# Fitting a nanobody to a basic surface on an Ig-like domain

How does a binder grip a surface crowded with lysines and arginines? Their charged tips invite acidic partners, while their long stems and the nonpolar residues between them invite hydrophobic contact. That is the problem at this site on the HYDIN/VesB/CFA65-like Ig-like domain-containing protein of Syntrophorhabdaceae bacterium PtaU1.Bin034. Every structure and binding change here is computed, not measured.

Target sequence: MLGKHTLAPHEKTSLTIIFNTAGLPGPFRKTATMGTKNPDQGELEVTIQGTVKEAPCAKIKATPRRIDLGGVSEGTAVRRKLTIANTGTLPLIITRIFMKSTGAAVHAASAQKPMTIAAGSEQTIECVITADRPKGQYQDAIMFESNAKNAPKGGYVIMVRNDGG

Starting nanobody: EVQLVESGGGVVQPGGSLRLSCVASRIVFKDDAFAWYRQTPGNQRDWLATILDPTMFAYADSVKGRFTVSRDNAKNTVYLQMNSLRPEDTALYYCRDQEEDYWGQGTLVTVSS

Predicted starting complex, target first:
């Protein structure tokens, strides 16, 4: 925001630029462009740049990204392994691992007995998944409730399908 | 190194449509899962949709049937087609590479009469 819109010769004014750093850690470079009514000067550019330091947090990364139940009959429970890594700098606390479609837990982690993964560490778990829809129409996701900053409200998903014959 | 750039946001009336784009500049795009989120002031980012490939995708219940996620690997681009927009869809929309911790800077969608 300019302090004045019209300046006398050699007069100074101020420009206030507000940059919101929330959710944008890392290097940044932003340019603000101002036009003038003086045709000889054209546009003025102001560049601000720097690095936003990320606050300590937990982060989730789970593999594999997709699970195929193997074309099993509807109602069949299948066991599959997931490896969950904490790529953050604070402990990752997981309070529920569940199927998107039903909300059914696929692992014993709960708010009363959470799964905790230290920063930089990983754990491999076994999930129990039931194919509960007709063959060839089954597509679902495993979701996580956790303190992970990169997966608010369980937005980190592992895709699940059951390729039936 | 990896940069995600969202575009396609704007002002639209209720019931209208918008198509958001997310272009990835330097990743092995074909193997990564990509997700769309949105954020309103004072709230956490809400997950909307994830796509792995043209045959594997998932939607939040709040947008299922109205929003469609798709990808074009030749253009390193993920799309979010938003139909039947409502005032509560007003938000800053982000794409994200689920396999890496990369977020775009967001594109603003405003739904107002």
């Amino acid at each position: 925001m300019l302090g004045k819109h019209t300046l006398a010769p050699h007069e100074k004014t101020s420009l206030t630029i507000i940059f919101n750093t929330a959710g944008l850690p890392g290097p940044f470079r932003k340019t603000a462009t101002m036009g003038t009514k003086n045709p000889d000067q054209g546009e003025l550019e102001v560049t601000i740049q720097g690095t936003v330091k990320e606050a300590p947090c937990a982060k989730i990364k789970a593999t594999p990204r997709r699970i195929d139940l193997g074309g099993v009959s509807e109602g069949t429970a299948v066991r599959r392994k997931l490896t969950i890594a904490n790529t953050g700098t604070l402990p990752l606390i997981i309070t529920r691992i569940f199927m998107k479609s039903t909300g059914a837990a696929v692992h014993a982690a709960s708010a009363q007995k959470p799964m905790t993964i230290a920063a930089g560490s990983e754990q491999t778990i076994e999930c129990v998944i039931t194919a509960d829809r007709p063959k060839g129409q089954y597509q679902d996701a495993i979701m996580f409730e956790s303190n992970a900053k990169n997966a608010p409200k369980g937005g980190y998903v592992i895709m699940v399908r059951n390729d039936g014959g | 190194e990896v940069q995600l750039v969202e575009s396609g946001g704007g002002v639209v009336q209720p019931g209208g449509s918008l198509r958001l784009s997310c272009v990835a500049s330097r990743i092995v795009f074909k193997d990564d899962a990509f997700a769309w989120y949105r954020q309103t002031p004072g709230n956490q980012r809400d997950w909307l949709a994830t796509i792995l490939d043209p045959t594997m995708f998932a939607y939040a219940d709040s947008v299922k049937g109205r929003f469609t996620v798709s990808r074009d690997n030749a253009k390193n681009t993920v799309y979010l087609q938003m139909n039947s927009l409502r005032p509560e869809d007003t938000a800053l929309y982000y794409c994200r590479d689920q396999e890496e911790d990369y977020w775009g800077q967001g594109t603003l969608v405003t739904v107002s009469s």

Numbering runs sequentially along each chain, without an antibody scheme. At the start, the binder's CDR2 lies against target R65, R66, V157, M159 and R161, while CDR3 reaches target K59, R65, N150 and Y156. All mutations are in the binder, and each step is compared with the incumbent, the best design so far.

## Step 1: position 52

Suppose L to Y at position 52 were present. Would the nanobody become a poorer binder?

Prediction: No, about as good as before.

Like leucine, this CDR2 tyrosine rests against target R65, R66 and M159. It adds a hydrogen bond to R66, but an exposed bond competes with water and may be worth little. The starting design remains the incumbent.

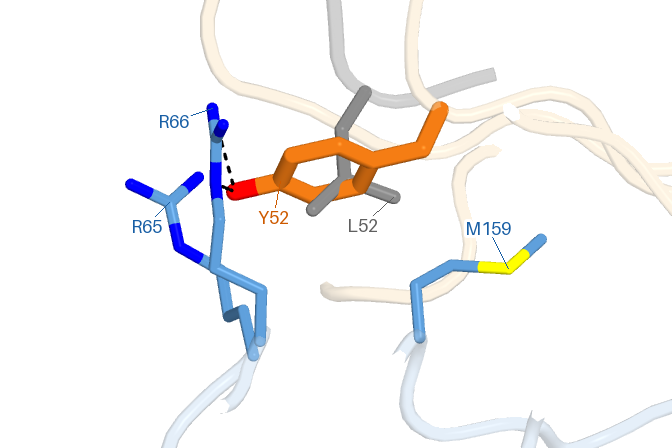
L to Y at position 52 near target R65, R66 and M159, with the old side chain gray, the new one orange and target residues blue. Dashes in these pictures mark polar contacts in a single prediction; the text goes by what most predictions agree on, which may be fewer bonds.

## Step 2: positions 50 and 53

Do T to L at position 50 and D to E at position 53 push affinity up or down?

Prediction: Neither direction, it seems.

In CDR2, L50 keeps threonine's contact with target V157 and reaches M159, while binder W47 loses touch with V157. E53 preserves the salt bridge to target R66. The chemistry changes little, and neither mutation is kept.

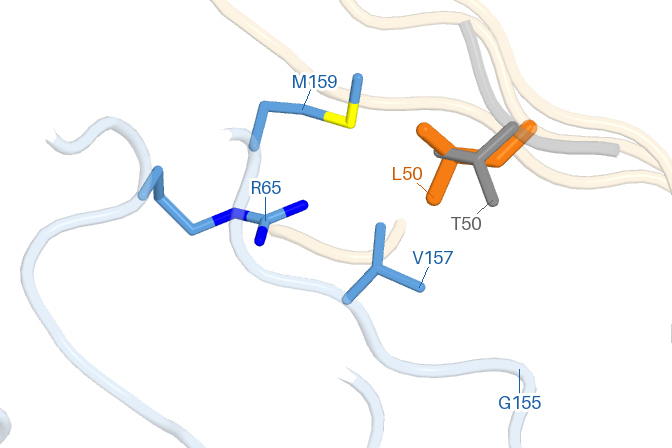
T to L at position 50 near target R65, G155, V157 and M159.

## Step 3: position 98

Can I order Q to I at position 98 without worrying about losing binding?

Prediction: Yes, binding should hold steady.

This CDR3 residue still leans on target Y156, but isoleucine cannot make glutamine's hydrogen bond to the target V157 backbone. New bonds elsewhere, including one from the binder's T55 backbone to target R161, may compensate. Q98 stays.

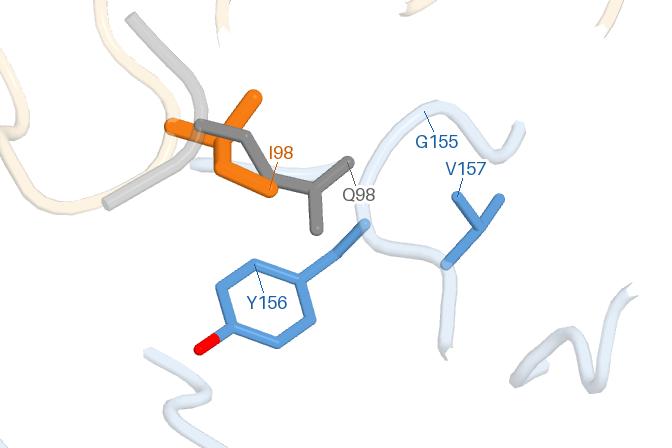
Q to I at position 98 near target G155, Y156 and V157.

## Step 4: position 98

Suppose the mutation were Q to V at position 98. Would binding suffer?

Prediction: No, it stays about level.

Valine only grazes target R65 and Y156, and the bond to V157 goes. The glutamine side chain therefore seems dispensable here, though replacing it gains nothing. The incumbent stands.

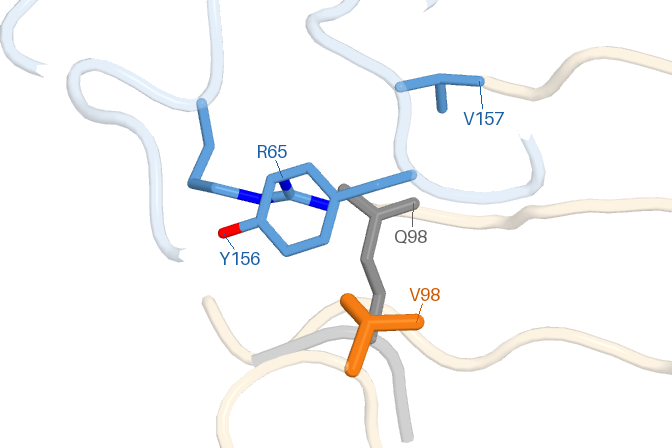
Q to V at position 98 near target R65, Y156 and V157.

## Step 5: positions 98 and 99

Which way do Q to I at position 98 and E to W at position 99 move affinity?

Prediction: Down, by a large margin.

No reliable binding arrangement emerges, so there are no new contacts to read. Because I98 alone is tolerated, suspicion falls on W99 or the combination. Tryptophan removes the salt bridge between binder E99 and target R65 and adds considerable bulk to CDR3. Both mutations are dropped.

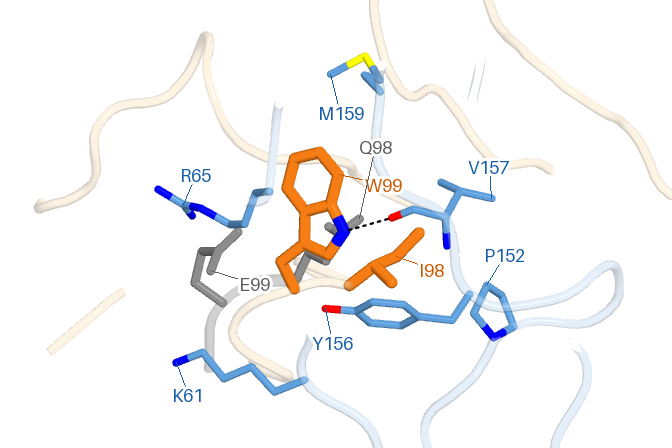
Q to I at position 98 and E to W at position 99, with target K61, R65, Y156 and V157.

## Step 6: position 52

Can I order L to H at position 52 and keep binding?

Prediction: Yes, expect little change.

Histidine covers target R65, R66 and M159, just as leucine and tyrosine do. This spot appears to accept quite different side chains. L52 stays.

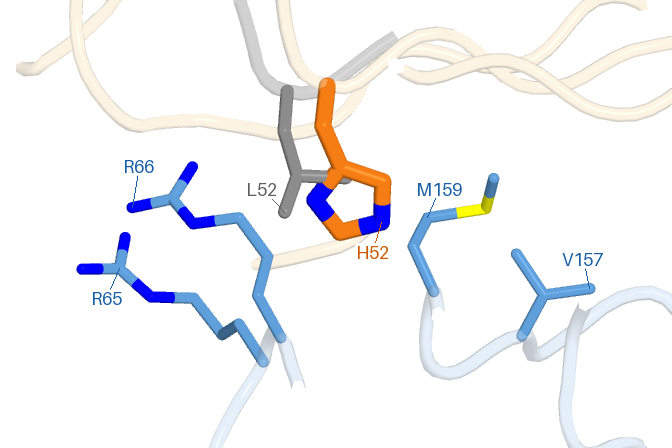
L to H at position 52 near target R65, R66, V157 and M159.

## Step 7: position 55

Suppose T to G at position 55 were present. Would this be a poorer binder?

Prediction: No, a better one.

Threonine in CDR2 only brushes target Q139 and R161, whereas glycine's backbone hydrogen-bonds to R161. That bond also appears in step 3 without benefit, so it is an incomplete explanation. Glycine may let the loop settle more comfortably. G55 joins the incumbent.

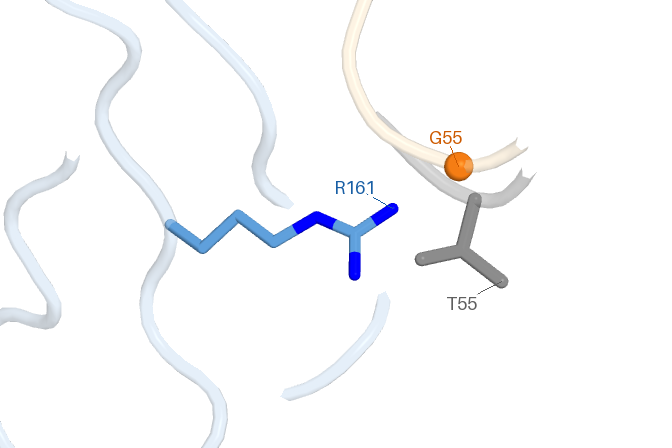
T to G at position 55 beside target R161.

## Step 8: positions 52 and 53

Do L to Y at position 52 and D to L at position 53 raise or lower affinity?

Prediction: They lower it sharply.

The binder shifts on the target. L53 meets target Q139 and M159 in place of the salt bridge to R66, and Y52 moves to target K100, V157 and M159. Binder D46 also loses its bridge to target K153. Since Y52 alone and E53 were tolerated earlier, an acid at 53 plausibly anchors the loop. Neither mutation is kept.

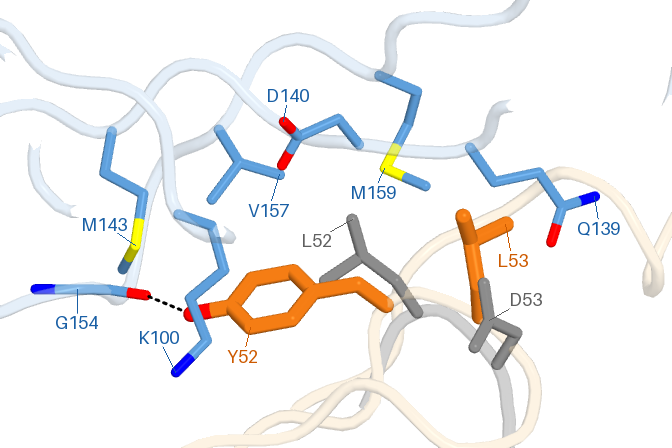
L to Y at position 52 and D to L at position 53, with the old binder laid onto the new pose near target K100, Q139, V157 and M159.

## Step 9: position 58

Is A to V at position 58 safe to order?

Prediction: Yes, binding should be much the same.

This CDR2 valine retains alanine's contact with target M159 and also reaches K100. The extra nonpolar bulk fits without a clear predicted gain, so the incumbent keeps A58.

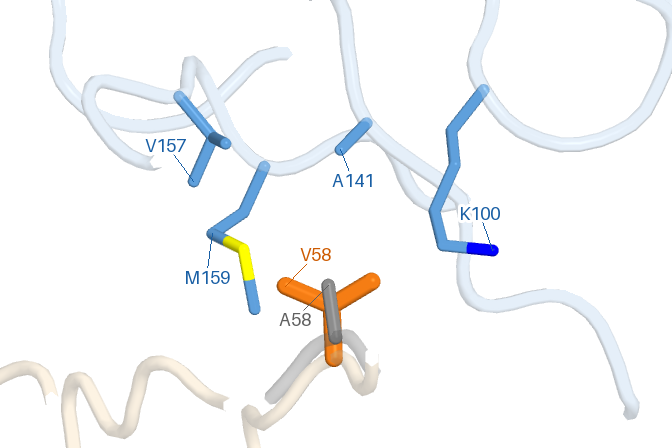
A to V at position 58 near target K100, A141, V157 and M159.

## Step 10: positions 58 and 101

Suppose A to E at position 58 and D to Y at position 101 were present. Would binding weaken?

Prediction: No, it is about as good as before.

E58 gives up target M159 and sits near the like charge of target D140. In CDR3, Y101 loses aspartate's salt bridge to target K59 but escapes repulsion from target E54. It lies against K59 and N150 and hydrogen-bonds to T87 of the target. A loss and a gain may cancel, but the pair cannot establish that. Neither is kept.

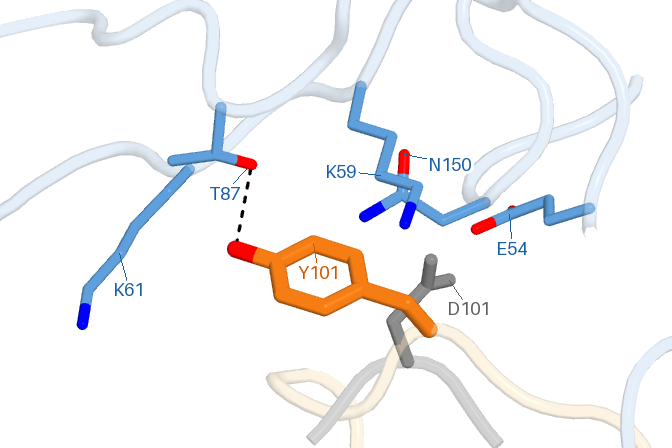
D to Y at position 101 near target E54, K59, T87 and N150.

## Step 11: position 55

Does G to H at position 55 push affinity up or down?

Prediction: Down.

The backbone hydrogen bond switches from target R161 to Q139, and the ring finds no partner. With both threonine and histidine predicted to trail glycine, this position seems to favor flexibility or minimal size. G55 stays.

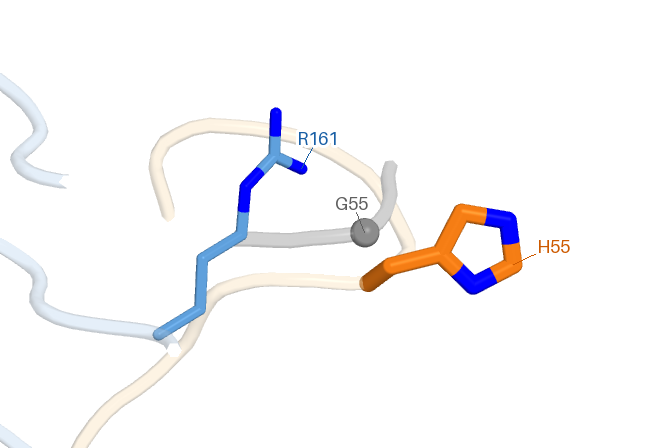
G to H at position 55 beside target R161.

## Step 12: position 101

Can I order D to I at position 101 without losing binding?

Prediction: Yes, binding should improve.

Aspartate bridges to target K59 but sits close to the acidic target E54. Isoleucine nestles against both, and against target K149 and N150. Relieving repulsion and covering the nonpolar stems of these side chains probably outweighs the lost bridge. Binder G55 meanwhile loses its bond to target R161. I101 joins G55 in the incumbent.

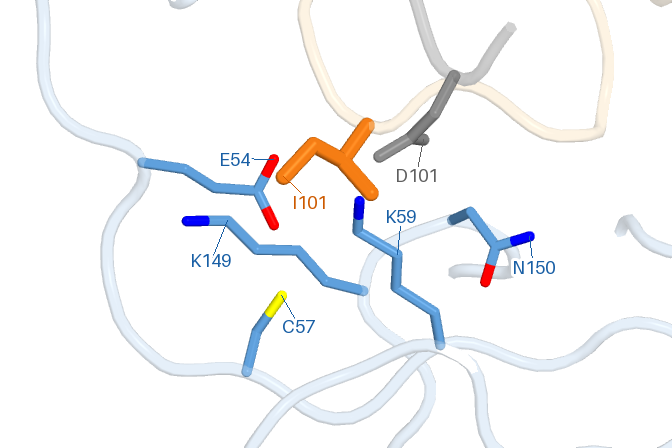
D to I at position 101, with the old binder laid onto the new pose near target E54, K59, K149 and N150.

## Step 13: positions 99 and 101

Suppose E to D at position 99 and I to L at position 101 were present. Would this be a poorer binder?

Prediction: No, a comparable one.

D99 keeps the salt bridge to target R65 and the hydrogen bond to Y156. L101 covers the same patch as isoleucine, plus target C57. Each swap preserves the chemistry, which likely explains the tie. The incumbent stands.

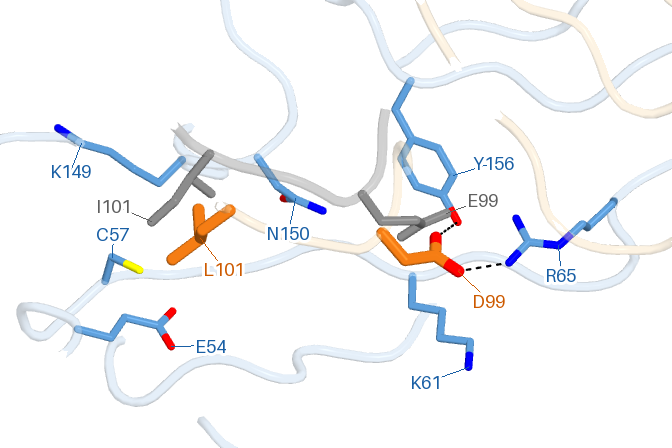
E to D at position 99 and I to L at position 101, with target E54, C57, R65, K149 and Y156.

## Step 14: positions 57 and 58

Where do F to T at position 57 and A to V at position 58 take affinity?

Prediction: Up.

In CDR2, T57 keeps the backbone hydrogen bond to target Q139 and adds one through its hydroxyl. V58 extends alanine's contact with target M159 to K100, A141 and V157. Valine alone made little difference on an earlier incumbent, so the predicted gain may come from threonine or from the pairing. Both are carried forward.

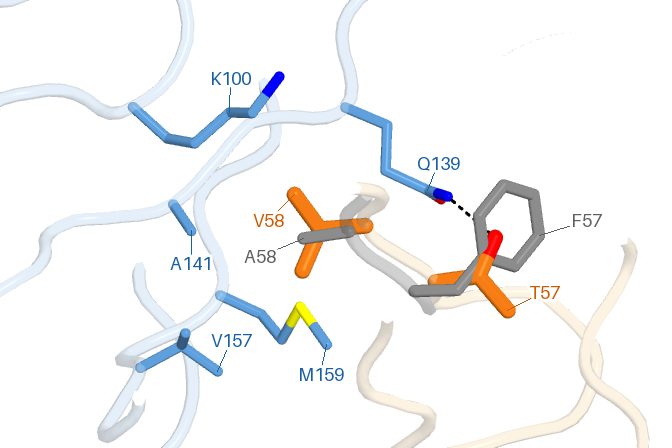
F to T at position 57 and A to V at position 58, with target K100, Q139, A141, V157 and M159.

## Step 15: positions 54 and 99

Can I order P to E at position 54 and E to D at position 99 without risking binding?

Prediction: Yes, it should hold steady.

Neither residue at binder position 54, in CDR2, makes lasting contact with the target. D99 loses the salt bridge that E99 now makes to target K61 but keeps the one to R65, suggesting that R65 matters more. Neither mutation is kept.

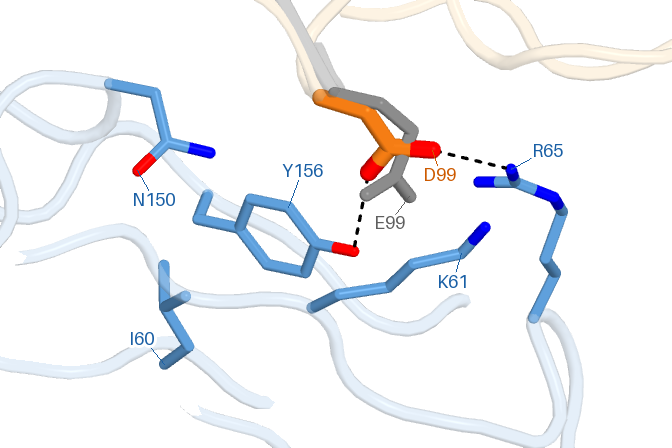
E to D at position 99 near target K61, R65, N150 and Y156.

## Step 16: positions 52 and 54

Suppose L to S at position 52 and P to E at position 54 were present. Would binding suffer?

Prediction: No, it stays about the same.

The small serine loses target R65 and R66, retaining M159. Binder E54 now forms salt bridges to target R66 and R161, while binder T57 loses its side-chain bond to target Q139. The new charge pairs may offset the losses. The incumbent stands.

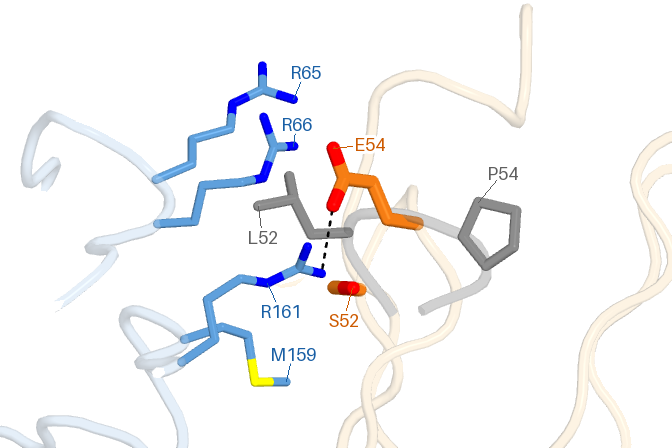
L to S at position 52 and P to E at position 54, with target R65, R66, M159 and R161.

## Step 17: positions 33 and 59

Do A to W at position 33 and Y to Q at position 59 push affinity up or down?

Prediction: Down.

In CDR1, alanine scarcely reaches target R65, whereas tryptophan presses against R65 and Y156. In CDR2, Q59 retains the backbone bond to target K100. Binder E99 no longer rests against Y156, and binder Q98's bond moves from the target V157 backbone to G155. Tryptophan may crowd CDR3, but neither mutation is tested alone. Both are dropped.

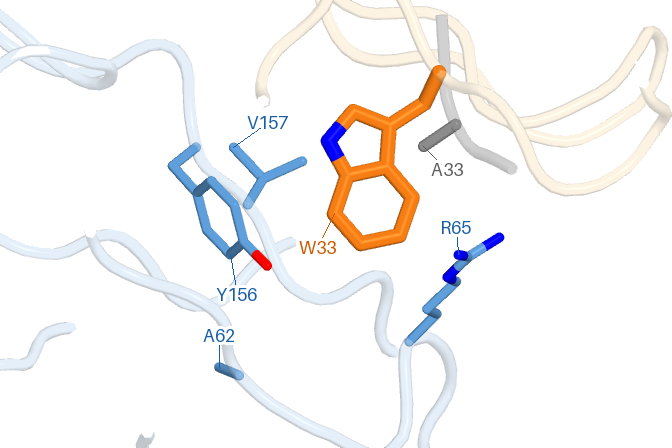
A to W at position 33 near target A62, R65, Y156 and V157.

## What this target wants

The best design comes from step 14 and carries G55, T57, V58 and I101. It is predicted to bind far better than the start, with a confidently modelled interface.

Final nanobody: EVQLVESGGGVVQPGGSLRLSCVASRIVFKDDAFAWYRQTPGNQRDWLATILDPGMTVYADSVKGRFTVSRDNAKNTVYLQMNSLRPEDTALYYCRDQEEIYWGQGTLVTVSS

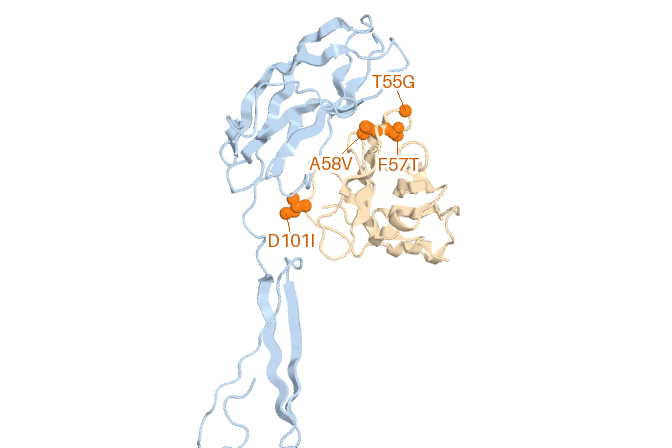
The final complex, with the target pale blue, the binder pale orange and side chains that differ from the start as orange spheres.

The predictions favor acids at binder positions 53 and 99, facing target R66 and R65, with either D or E tolerated. At 101 they favor a branched hydrophobe over aspartate, probably because the target presents E54 beside its lysines. In CDR2 they favor glycine at 55, and threonine at 57 together with valine at 58, which address target Q139 and the nonpolar patch of A141, V157 and M159. Positions 52 and 98 are permissive.

The binder's framework also carries the modelled interface, although it goes untested: D46 and D61 pair with target K153 and K100, while Y37, W47 and W103 supply aromatic contact.

The predictions argue against threonine or histidine at 55. Less certainly, since these come from paired mutations, they argue against hydrophobes at 53 or 99 and against W33 with Q59. Extra contacts alone often leave predicted binding unchanged, so match each side chain to all its neighbors.